# Designing a minibinder against a Daphnia superoxide dismutase domain

The target was a superoxide dismutase copper/zinc binding domain-containing protein from Daphnia, possibly a single domain of it. The structures and binding effects described here all came from a predictive model, and none from laboratory measurement.

Target sequence: MTTNRIRPTIVLNAMGKPAILIVHLSNNRCSAHRYSNERAFVFLSGQSEKIKGLVYLRQTNYGVRLDGWITGLTPGKHGFHVHTSGDVFSNGCNSTGPHYNPRMAPHGSPKNAANQRHLGDLGNVVANQEGVAFIRMIDSVISLSGPESIMGRALVVHADEDNLTATANPGARLACGTINKYFRKMY

Starting binder sequence: MTAKELLERLMEKFGFSEEAREEARALFDYFGMKTRDMVVPLVTVVGLAANDDFDEDKYWETVNQ

This is the structural model for those sequences.
Amino acid sequence: MTTNRIRPTIVLNAMGKPAILIVHLSNNRCSAHRYSNERAFVFLSGQSEKIKGLVYLRQTNYGVRLDGWITGLTPGKHGFHVHTSGDVFSNGCNSTGPHYNPRMAPHGSPKNAANQRHLGDLGNVVANQEGVAFIRMIDSVISLSGPESIMGRALVVHADEDNLTATANPGARLACGTINKYFRKMY
Amino acid sequence: MTAKELLERLMEKFGFSEEAREEARALFDYFGMKTRDMVVPLVTVVGLAANDDFDEDKYWETVNQ
């Protein structure tokens, strides 16, 4: 295993938006301990400058924990999903493909059995009256490692509420970001 | 106290490195943070990500008083 430790740096790109500069994620062969400590950051942005977010993801023994916030949302519930493609560049959030569903399961609630939801079905985030959705959740179905890993895919927040059923239509993709691997240096 | 003052006090109390403080300040400015309700999760995220000694339980005890 290589020990190339690169600390992600938050920089502003040419459009004044934050980006994570990850210098080196090469062919690192991860140890079991490293996989159990997998971490990721997601900066969500979209066409509107006012809708933006940051989500930190950590692999734990109980699932993947998500901590962060999204600002600029209308008050109420907004669908929140992992989408298959981390390509947020070709056509913004429209390039992220469908909800991540490697098991070919129906759309559902994150509280459903794993075969009764898309892998990427994280339910809703709830924006308060100031338009801020605070995120602090854990999901036991997604993973940051292994063949069904969400690493390198996208998080997407939608215009409308996810009704958590097979016929859900959460609407337009308001903001999205690539799920970028984060390396934390041991001190 | 202001949101900015709260940010600086929490980072000092929890021993953030200068690099972590710079990142927190950049995020604070980028999100236009004006309230305690936004500063508290900002410090949580930066602490968990960048500060190996970050005592999350102690942090939540501190901010929930």
């Amino acid at each position: 295993m290589t020990t190339n430790r690169i600390r992600p740096t938050i920089v502003l790109n040419a459009m004044g938006k934050p980006a994570i500069l990850i210098v080196h994620l090469s062919n690192n062969r991860c140890s079991a301990h490293r996989y159990s400590n997998e971490r990721a950051f997601v900066f969500l942005s979209g066409q509107s400058e006012k809708i933006k977010g940051l989500v930190y993801l950590r692999q734990t023994n109980y699932g993947v924990r998500l901590d962060g916030w999204i600002t600029g949302l209308t008050p109420g519930k907004h669908g929140f999903h992992v989408h298959t493609s981390g390509d947020v560049f070709s056509n913004g959030c429209n390039s992220t493909g469908p909800h991540y569903n490697p098991r070919m399961a129906p759309h559902g609630s994150p509280k459903n059995a794993a075969n009764q939801r898309h892998l990427g079905d994280l339910g809703n985030v709830v924006a308060n009256q100031e338009g801020v959705a605070f995120i602090r959740m854990i999901d036991s179905v997604i993973s940051l490692s292994g063949p069904e890993s969400i690493m390198g895919r996208a998080l997407v927040v939608h215009a409308d509420e996810d009704n958590l059923t097979a016929t859900a239509n959460p609407g337009a993709r308001l903001a999205c970001g690539t799920i970028n691997k984060y390396f934390r240096k041991m001190y | 106290m202001t949101a900015k003052e709260l940010l600086e006090r929490l980072m000092e109390k929890f021993g953030f490195s200068e690099e972590a403080r710079e990142e927190a300040r950049a995020l604070f400015d980028y999100f236009g943070m004006k309230t305690r309700d936004m500063v508290v999760p900002l410090v949580t995220v930066v602490g968990l990500a960048a500060n190996d000694d970050f005592d999350e339980d102690k942090y939540w005890e501190t901010v929930n008083q």

The 65-residue binder began with its second and third helices lying across the target's strands. From helix 2, E23 formed a salt bridge with target R7, L27 rested on target I10, F43 and L54, and Y30 hydrogen-bonded to the backbone of target K52. Binder F31, M33, M38, P41, L42 and V45 surrounded target W69. Farther along, binder L48 and A49 met target Y56, while binder D52 and E56 paired with target arginines.

Each variant was compared with the baseline, the best design up to that point. Substitutions always refer to binder residues.

## 1. M33E/A50Y/N51F/D52E

M33E/A50Y/N51F/D52E was predicted to weaken binding greatly. The loop residue M33 had rested on target W69, whereas glutamate only brushed target T71 and V132. The two new aromatics found no lasting partner, and E52 lost the salt bridge to target R184. The binder shifted, drawing its A49 away from target F41 and Y56. No single substitution could be blamed, and the starting design remained the baseline.

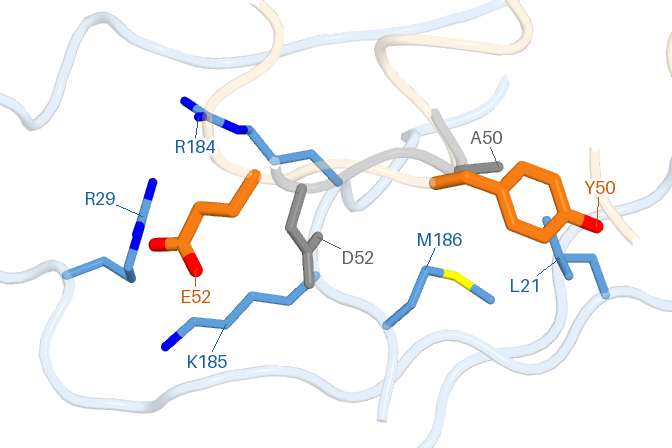
D52E and A50Y near target R184, K185 and M186, with the old binder laid onto the new pose; old side chains are gray, new ones orange and target residues blue. Each close-up shows one of several predicted models, with close polar atoms joined by dashes; the text counts only contacts that most of the models share.

## 2. E19Q/A20Q/L27F/V45Q

E19Q/A20Q/L27F/V45Q left the design a far weaker predicted binder. The model could not place it reliably, so its new contacts were unknown. Positions 19 and 20 had only grazed target R7, but L27 and V45 had occupied hydrophobic sites, the latter against target F41, D67 and W69. Extra bulk at one site and a polar amide at the other may have disturbed both helices.

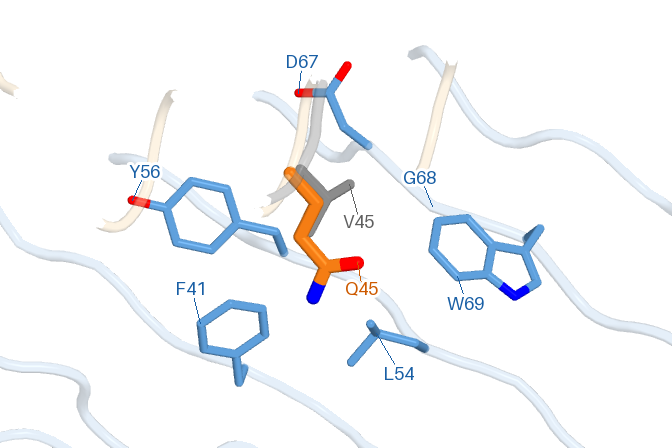
V45Q laid onto the earlier pose, near target F41, Y56, D67 and W69.

## 3. L27F

For L27F alone, the computed call was much worse. The phenylalanine kept target I10 and F43 but exchanged L54 for P18, and the binder moved. Some new contacts formed, yet binder F31 lost target L54 and binder L42 lost target W69. The rigid ring probably fitted poorly where leucine had sat, displacing the rest of the interface.

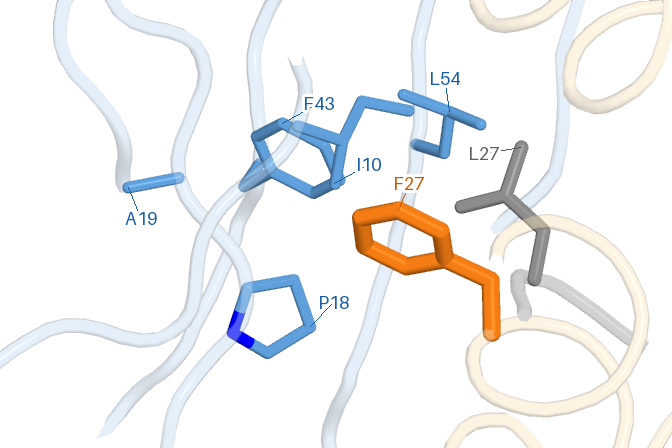
L27F among target I10, P18, F43 and L54.

## 4. D52Q

The model suggested that D52Q left affinity lower than before. Aspartate in the loop after helix 3 had formed a salt bridge with target R184, while neutral glutamine made no steady contact. The lost charge pair may have mattered in this design, although one substitution could not establish a general need for it.

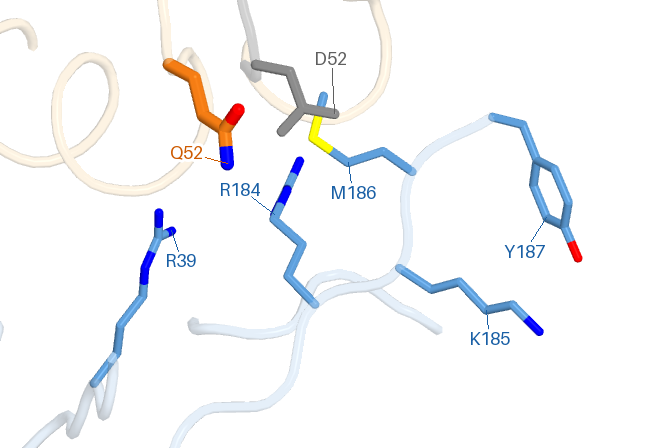
D52Q near target R39, R184 and Y187.

## 5. A49M

Following A49M, the complex was predicted to be more stable. This helix 3 position kept target Y56 and Y182, including the backbone hydrogen bond to Y182, and now reached I10 in place of F41. A long, flexible, nonpolar side chain plausibly filled space that alanine had left open. Although binder E56 lost its salt bridge to target R136, the variant became the baseline.

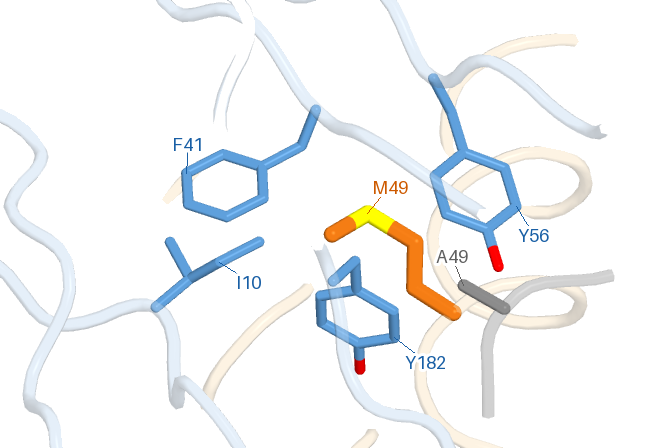
A49M among target I10, F41, Y56 and Y182.

## 6. A26Y/L27I/Y30F/V45W

A26Y/L27I/Y30F/V45W sharply weakened predicted binding. No dependable arrangement of the complex emerged. A26 had lain against target L12, and V45 against target D67 and W69, so large rings at these positions may have crowded the interface. The changes to binder L27 and Y30, which shared target P18, could also have contributed.

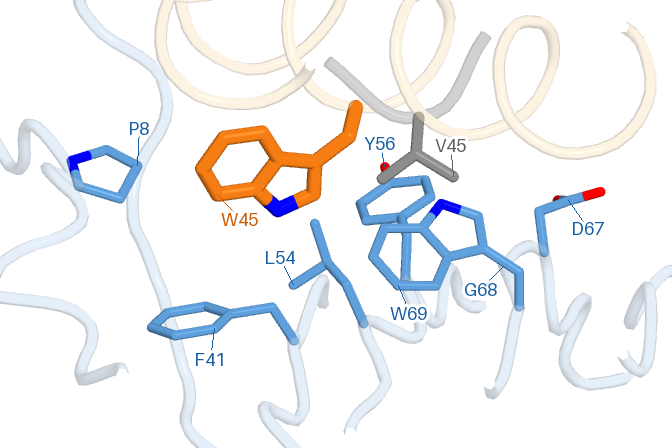
V45W near target F41, Y56, D67 and W69.

## 7. M33I/D37L/L42P/E56Q

M33I/D37L/L42P/E56Q made for a much weaker binder in the prediction. Its position on the target was uncertain. M33 and L42 had touched target W69, D37 had touched target F134, and E56 had paired with target R58 and R65. Proline lacks the amide hydrogen needed within a helix, which made L42P a plausible culprit, though it was never tested alone.

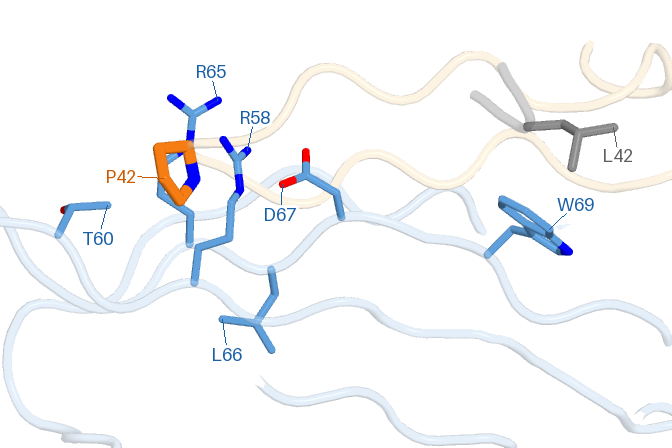
L42P laid onto the earlier pose, near target R65, D67 and W69.

## 8. L27I/L42Y/L48F/M49S

The modelled verdict on L27I/L42Y/L48F/M49S was far worse. The binder found no convincing placement. All four original side chains had been nonpolar contacts, with L48 against target Y56 and R58, and M49 against target I10, Y56 and Y182. Serine gave up methionine's reach while two leucines became bulkier rings, a combination that probably spoiled the fit of helix 3.

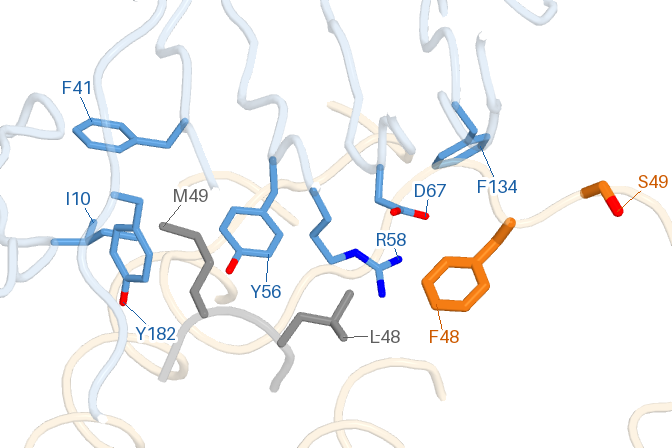
L48F and M49S laid onto the earlier pose, near target I10, Y56, R58 and Y182.

## 9. Y30Q/F31P/D37E/E56D

According to the model, Y30Q/F31P/D37E/E56D left affinity far lower. Y30 had covered target L12, K17, P18 and K52, and F31 had spanned target K52 to L54 and W69. Glutamine held none of these contacts, proline merely skimmed target E130 and V132, and the binder shifted. E37 kept target F134, while D56 added a salt bridge to target R39 and a hydrogen bond to target Y56. Those polar gains apparently could not offset the disruption of helix 2.

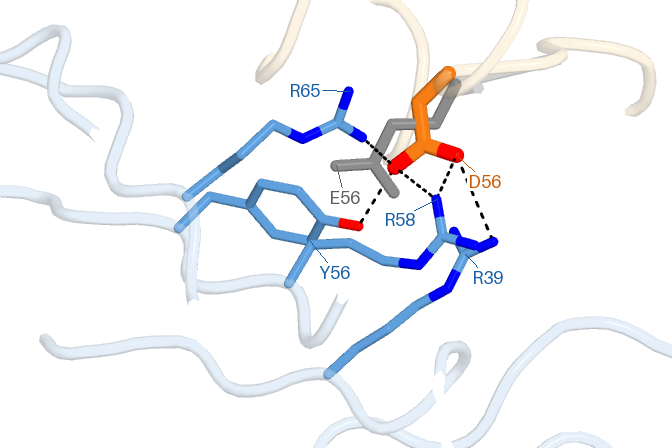
E56D near target R39, Y56, R58 and R65, with the old binder laid onto the new pose.

## 10. M38F

Following M38F, the modelled complex was less stable. Methionine in helix 3 had touched target V132 and F134, and phenylalanine kept both while adding W69 and T71. The wider contact did not explain the decline, and the baseline stayed as it was.

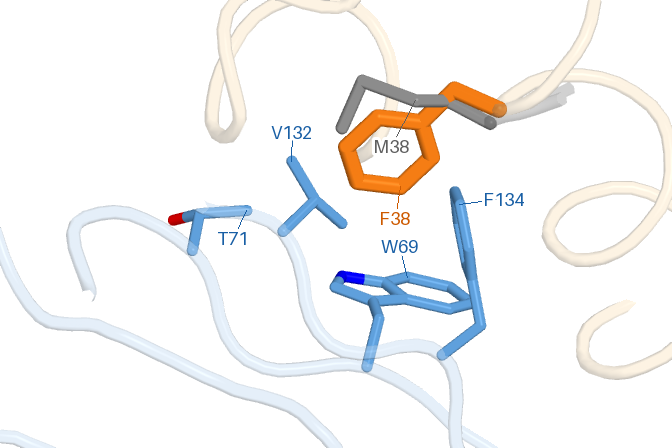
M38F beside target W69, T71, V132 and F134.

## 11. M38F/P41E/T44K/A50L

M38F/P41E/T44K/A50L was predicted to strengthen binding. E41 kept proline's contacts with target W69 and F134 and added a salt bridge to target R136. K44 paired with target D67, where threonine had made no steady contact. Each new charge also lay near like charges on the target, E41 near D67 and K44 near R65 and R136. F38 rested on target W69 and F134, and L50 scarcely reached target Y182.

Matching the target's adjacent opposite charges may have helped, as may removing a proline from helix 3. M38F had been unfavorable alone, but the gain could not be assigned to any one of its companions. All four substitutions entered the baseline.

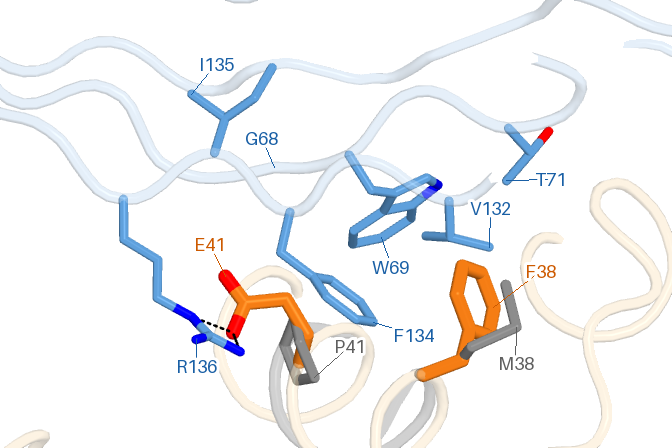
P41E and M38F near target W69, F134 and R136.

## 12. E23M

E23M left the design about as good a predicted binder. In this baseline, the helix 2 glutamate touched target T9 and I10 and hydrogen-bonded to the backbone of V11. Methionine lay against target I10 and I20 instead, and binder A26 also reached target I10. Nonpolar contact seemed to compensate for the lost hydrogen bond, and the substitution was not kept.

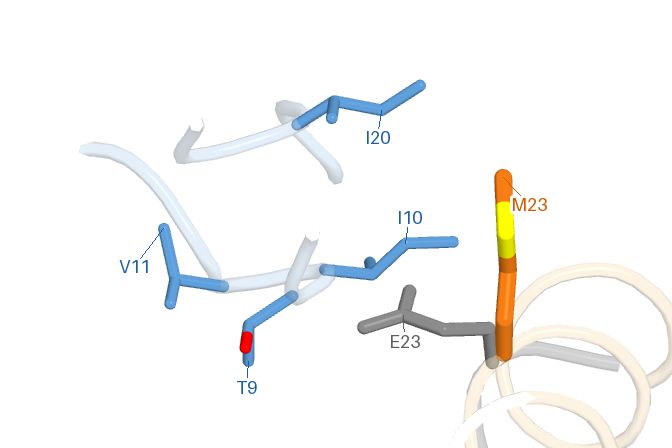
E23M near target T9, I10, V11 and I20.

## 13. L48Y

For L48Y, the predicted call was worse. Leucine had fitted against target Y56, R58 and D67. Tyrosine kept the first two and gained a backbone hydrogen bond to target R184, but lost D67. Elsewhere, binder Y30 lost target K17 and binder D52 gained a salt bridge to target R39. The compact aliphatic side chain may simply have suited this site better.

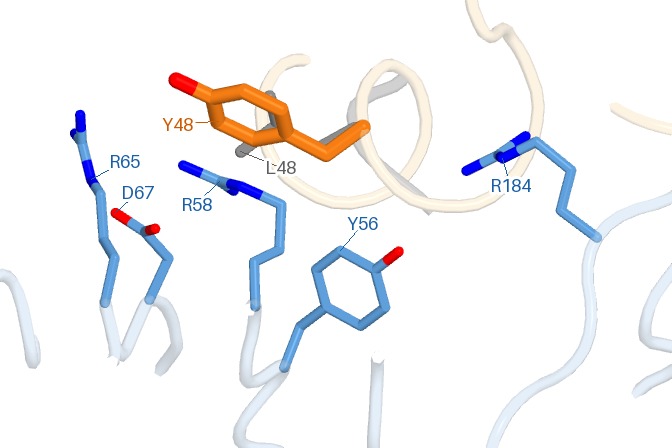
L48Y among target Y56, R58, D67 and R184.

## 14. D52E

The model suggested that D52E left affinity roughly where it was. The longer side chain lay against target Y187 and gave up the salt bridge to target R184, while binder E19 lost its bridge to target R7. Neither pair appeared essential in this baseline, which retained D52.

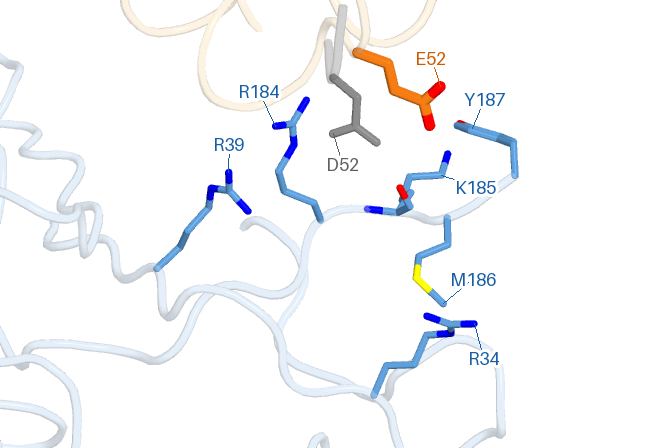
D52E near target R39, R184 and Y187.

## 15. F38Q

Following F38Q, the complex was about equally stable in the model. Glutamine kept target F134 but lost W69, and binder M33 moved from target T71 and V132 onto W69. That rearrangement may have compensated. The ring seemed dispensable here, although F38 stayed in the baseline.

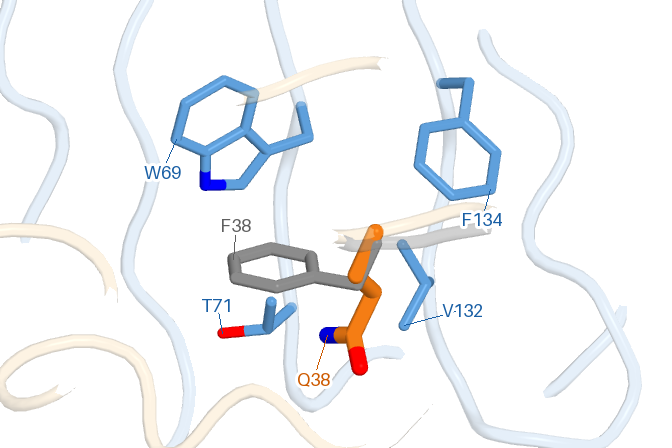
F38Q beside target W69, T71, V132 and F134.

## 16. D52A

D52A left predicted binding essentially unchanged. Alanine could form no salt bridge and only grazed target R184 and Y187, so this baseline again tolerated losing the pair. The earlier cost of D52Q may have reflected glutamine itself or the different starting interface, and the contacts did not settle which. D52 was retained.

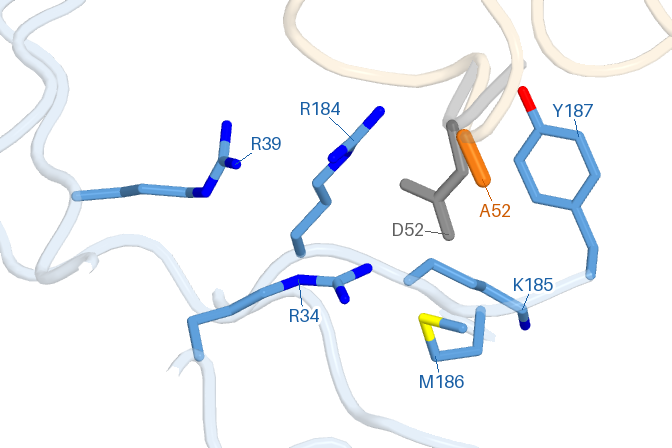
D52A near target R39, R184 and Y187.

## 17. E19H

E19H yielded an about equally good binder in the prediction. This helix 2 position traded a salt bridge with target R7 for contact and a hydrogen bond with target T9. One polar interaction apparently served as well as the other, and the baseline did not change.

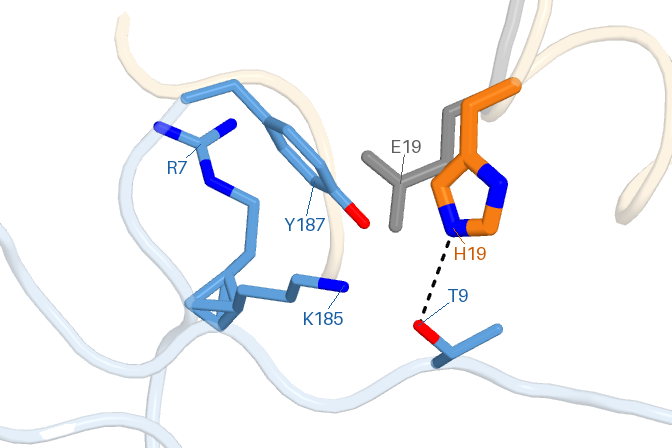
E19H near target R7 and T9.

## 18. E56A

The computed call on E56A was worse. The helix 4 glutamate had bridged target R58 and R65, despite lying near the like charge of target D67. Alanine made no lasting contact, and binder M33 and F38 rearranged. The two salt bridges probably outweighed the nearby repulsion, and E56 was kept.

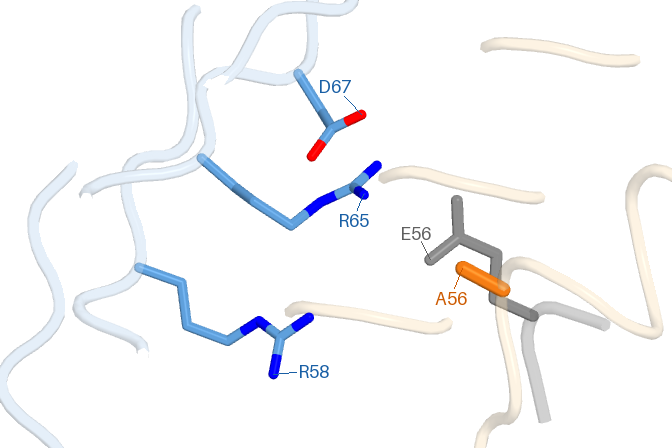
E56A near target R58, R65 and D67.

## What the target wanted

The best design was variant 11, which carried M38F/P41E/T44K/A49M/A50L relative to the start. It was predicted to bind far better than the starting design, with a confidently modelled interface.

Final binder sequence: MTAKELLERLMEKFGFSEEAREEARALFDYFGMKTRDFVVELVKVVGLMLNDDFDEDKYWETVNQ

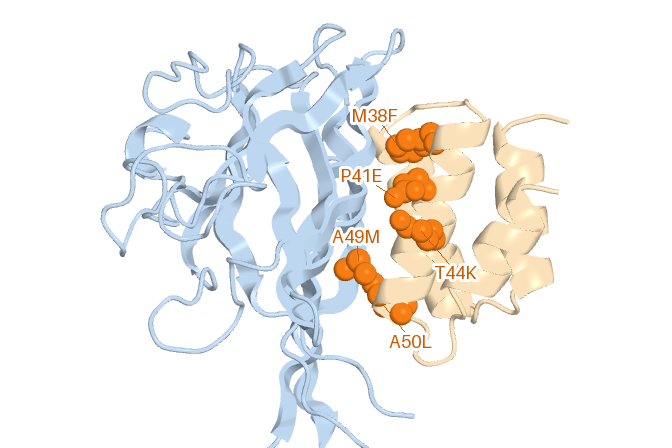
The final complex, with the target pale blue, the binder pale orange and side chains that differ from the start as orange spheres.

The predictions favored a closely fitted nonpolar center. On the binder, this meant leucine at 27 against target I10, F43 and L54, leucine at 48 against target Y56 and R58, and methionine at 49 against target Y56 and Y182. Aromatics at binder 30 and 31, and the aliphatic L42 and V45 beside target W69, also appeared worth keeping, although they were changed only in combinations.

Around that center, the predictions favored an acid at binder 56 facing target R58 and R65. Binder E41 and K44, opposite target R136 and D67, were supported as part of a group. Binder positions 19, 23, 38 and 52 accepted the replacements tried on the final design, but gained nothing from them.

The predictions disfavored phenylalanine at binder 27, tyrosine at 48 and alanine at 56, along with combinations that put proline into the contacting helices or remade several central contacts at once. Extra contacts alone did not ensure better predicted binding.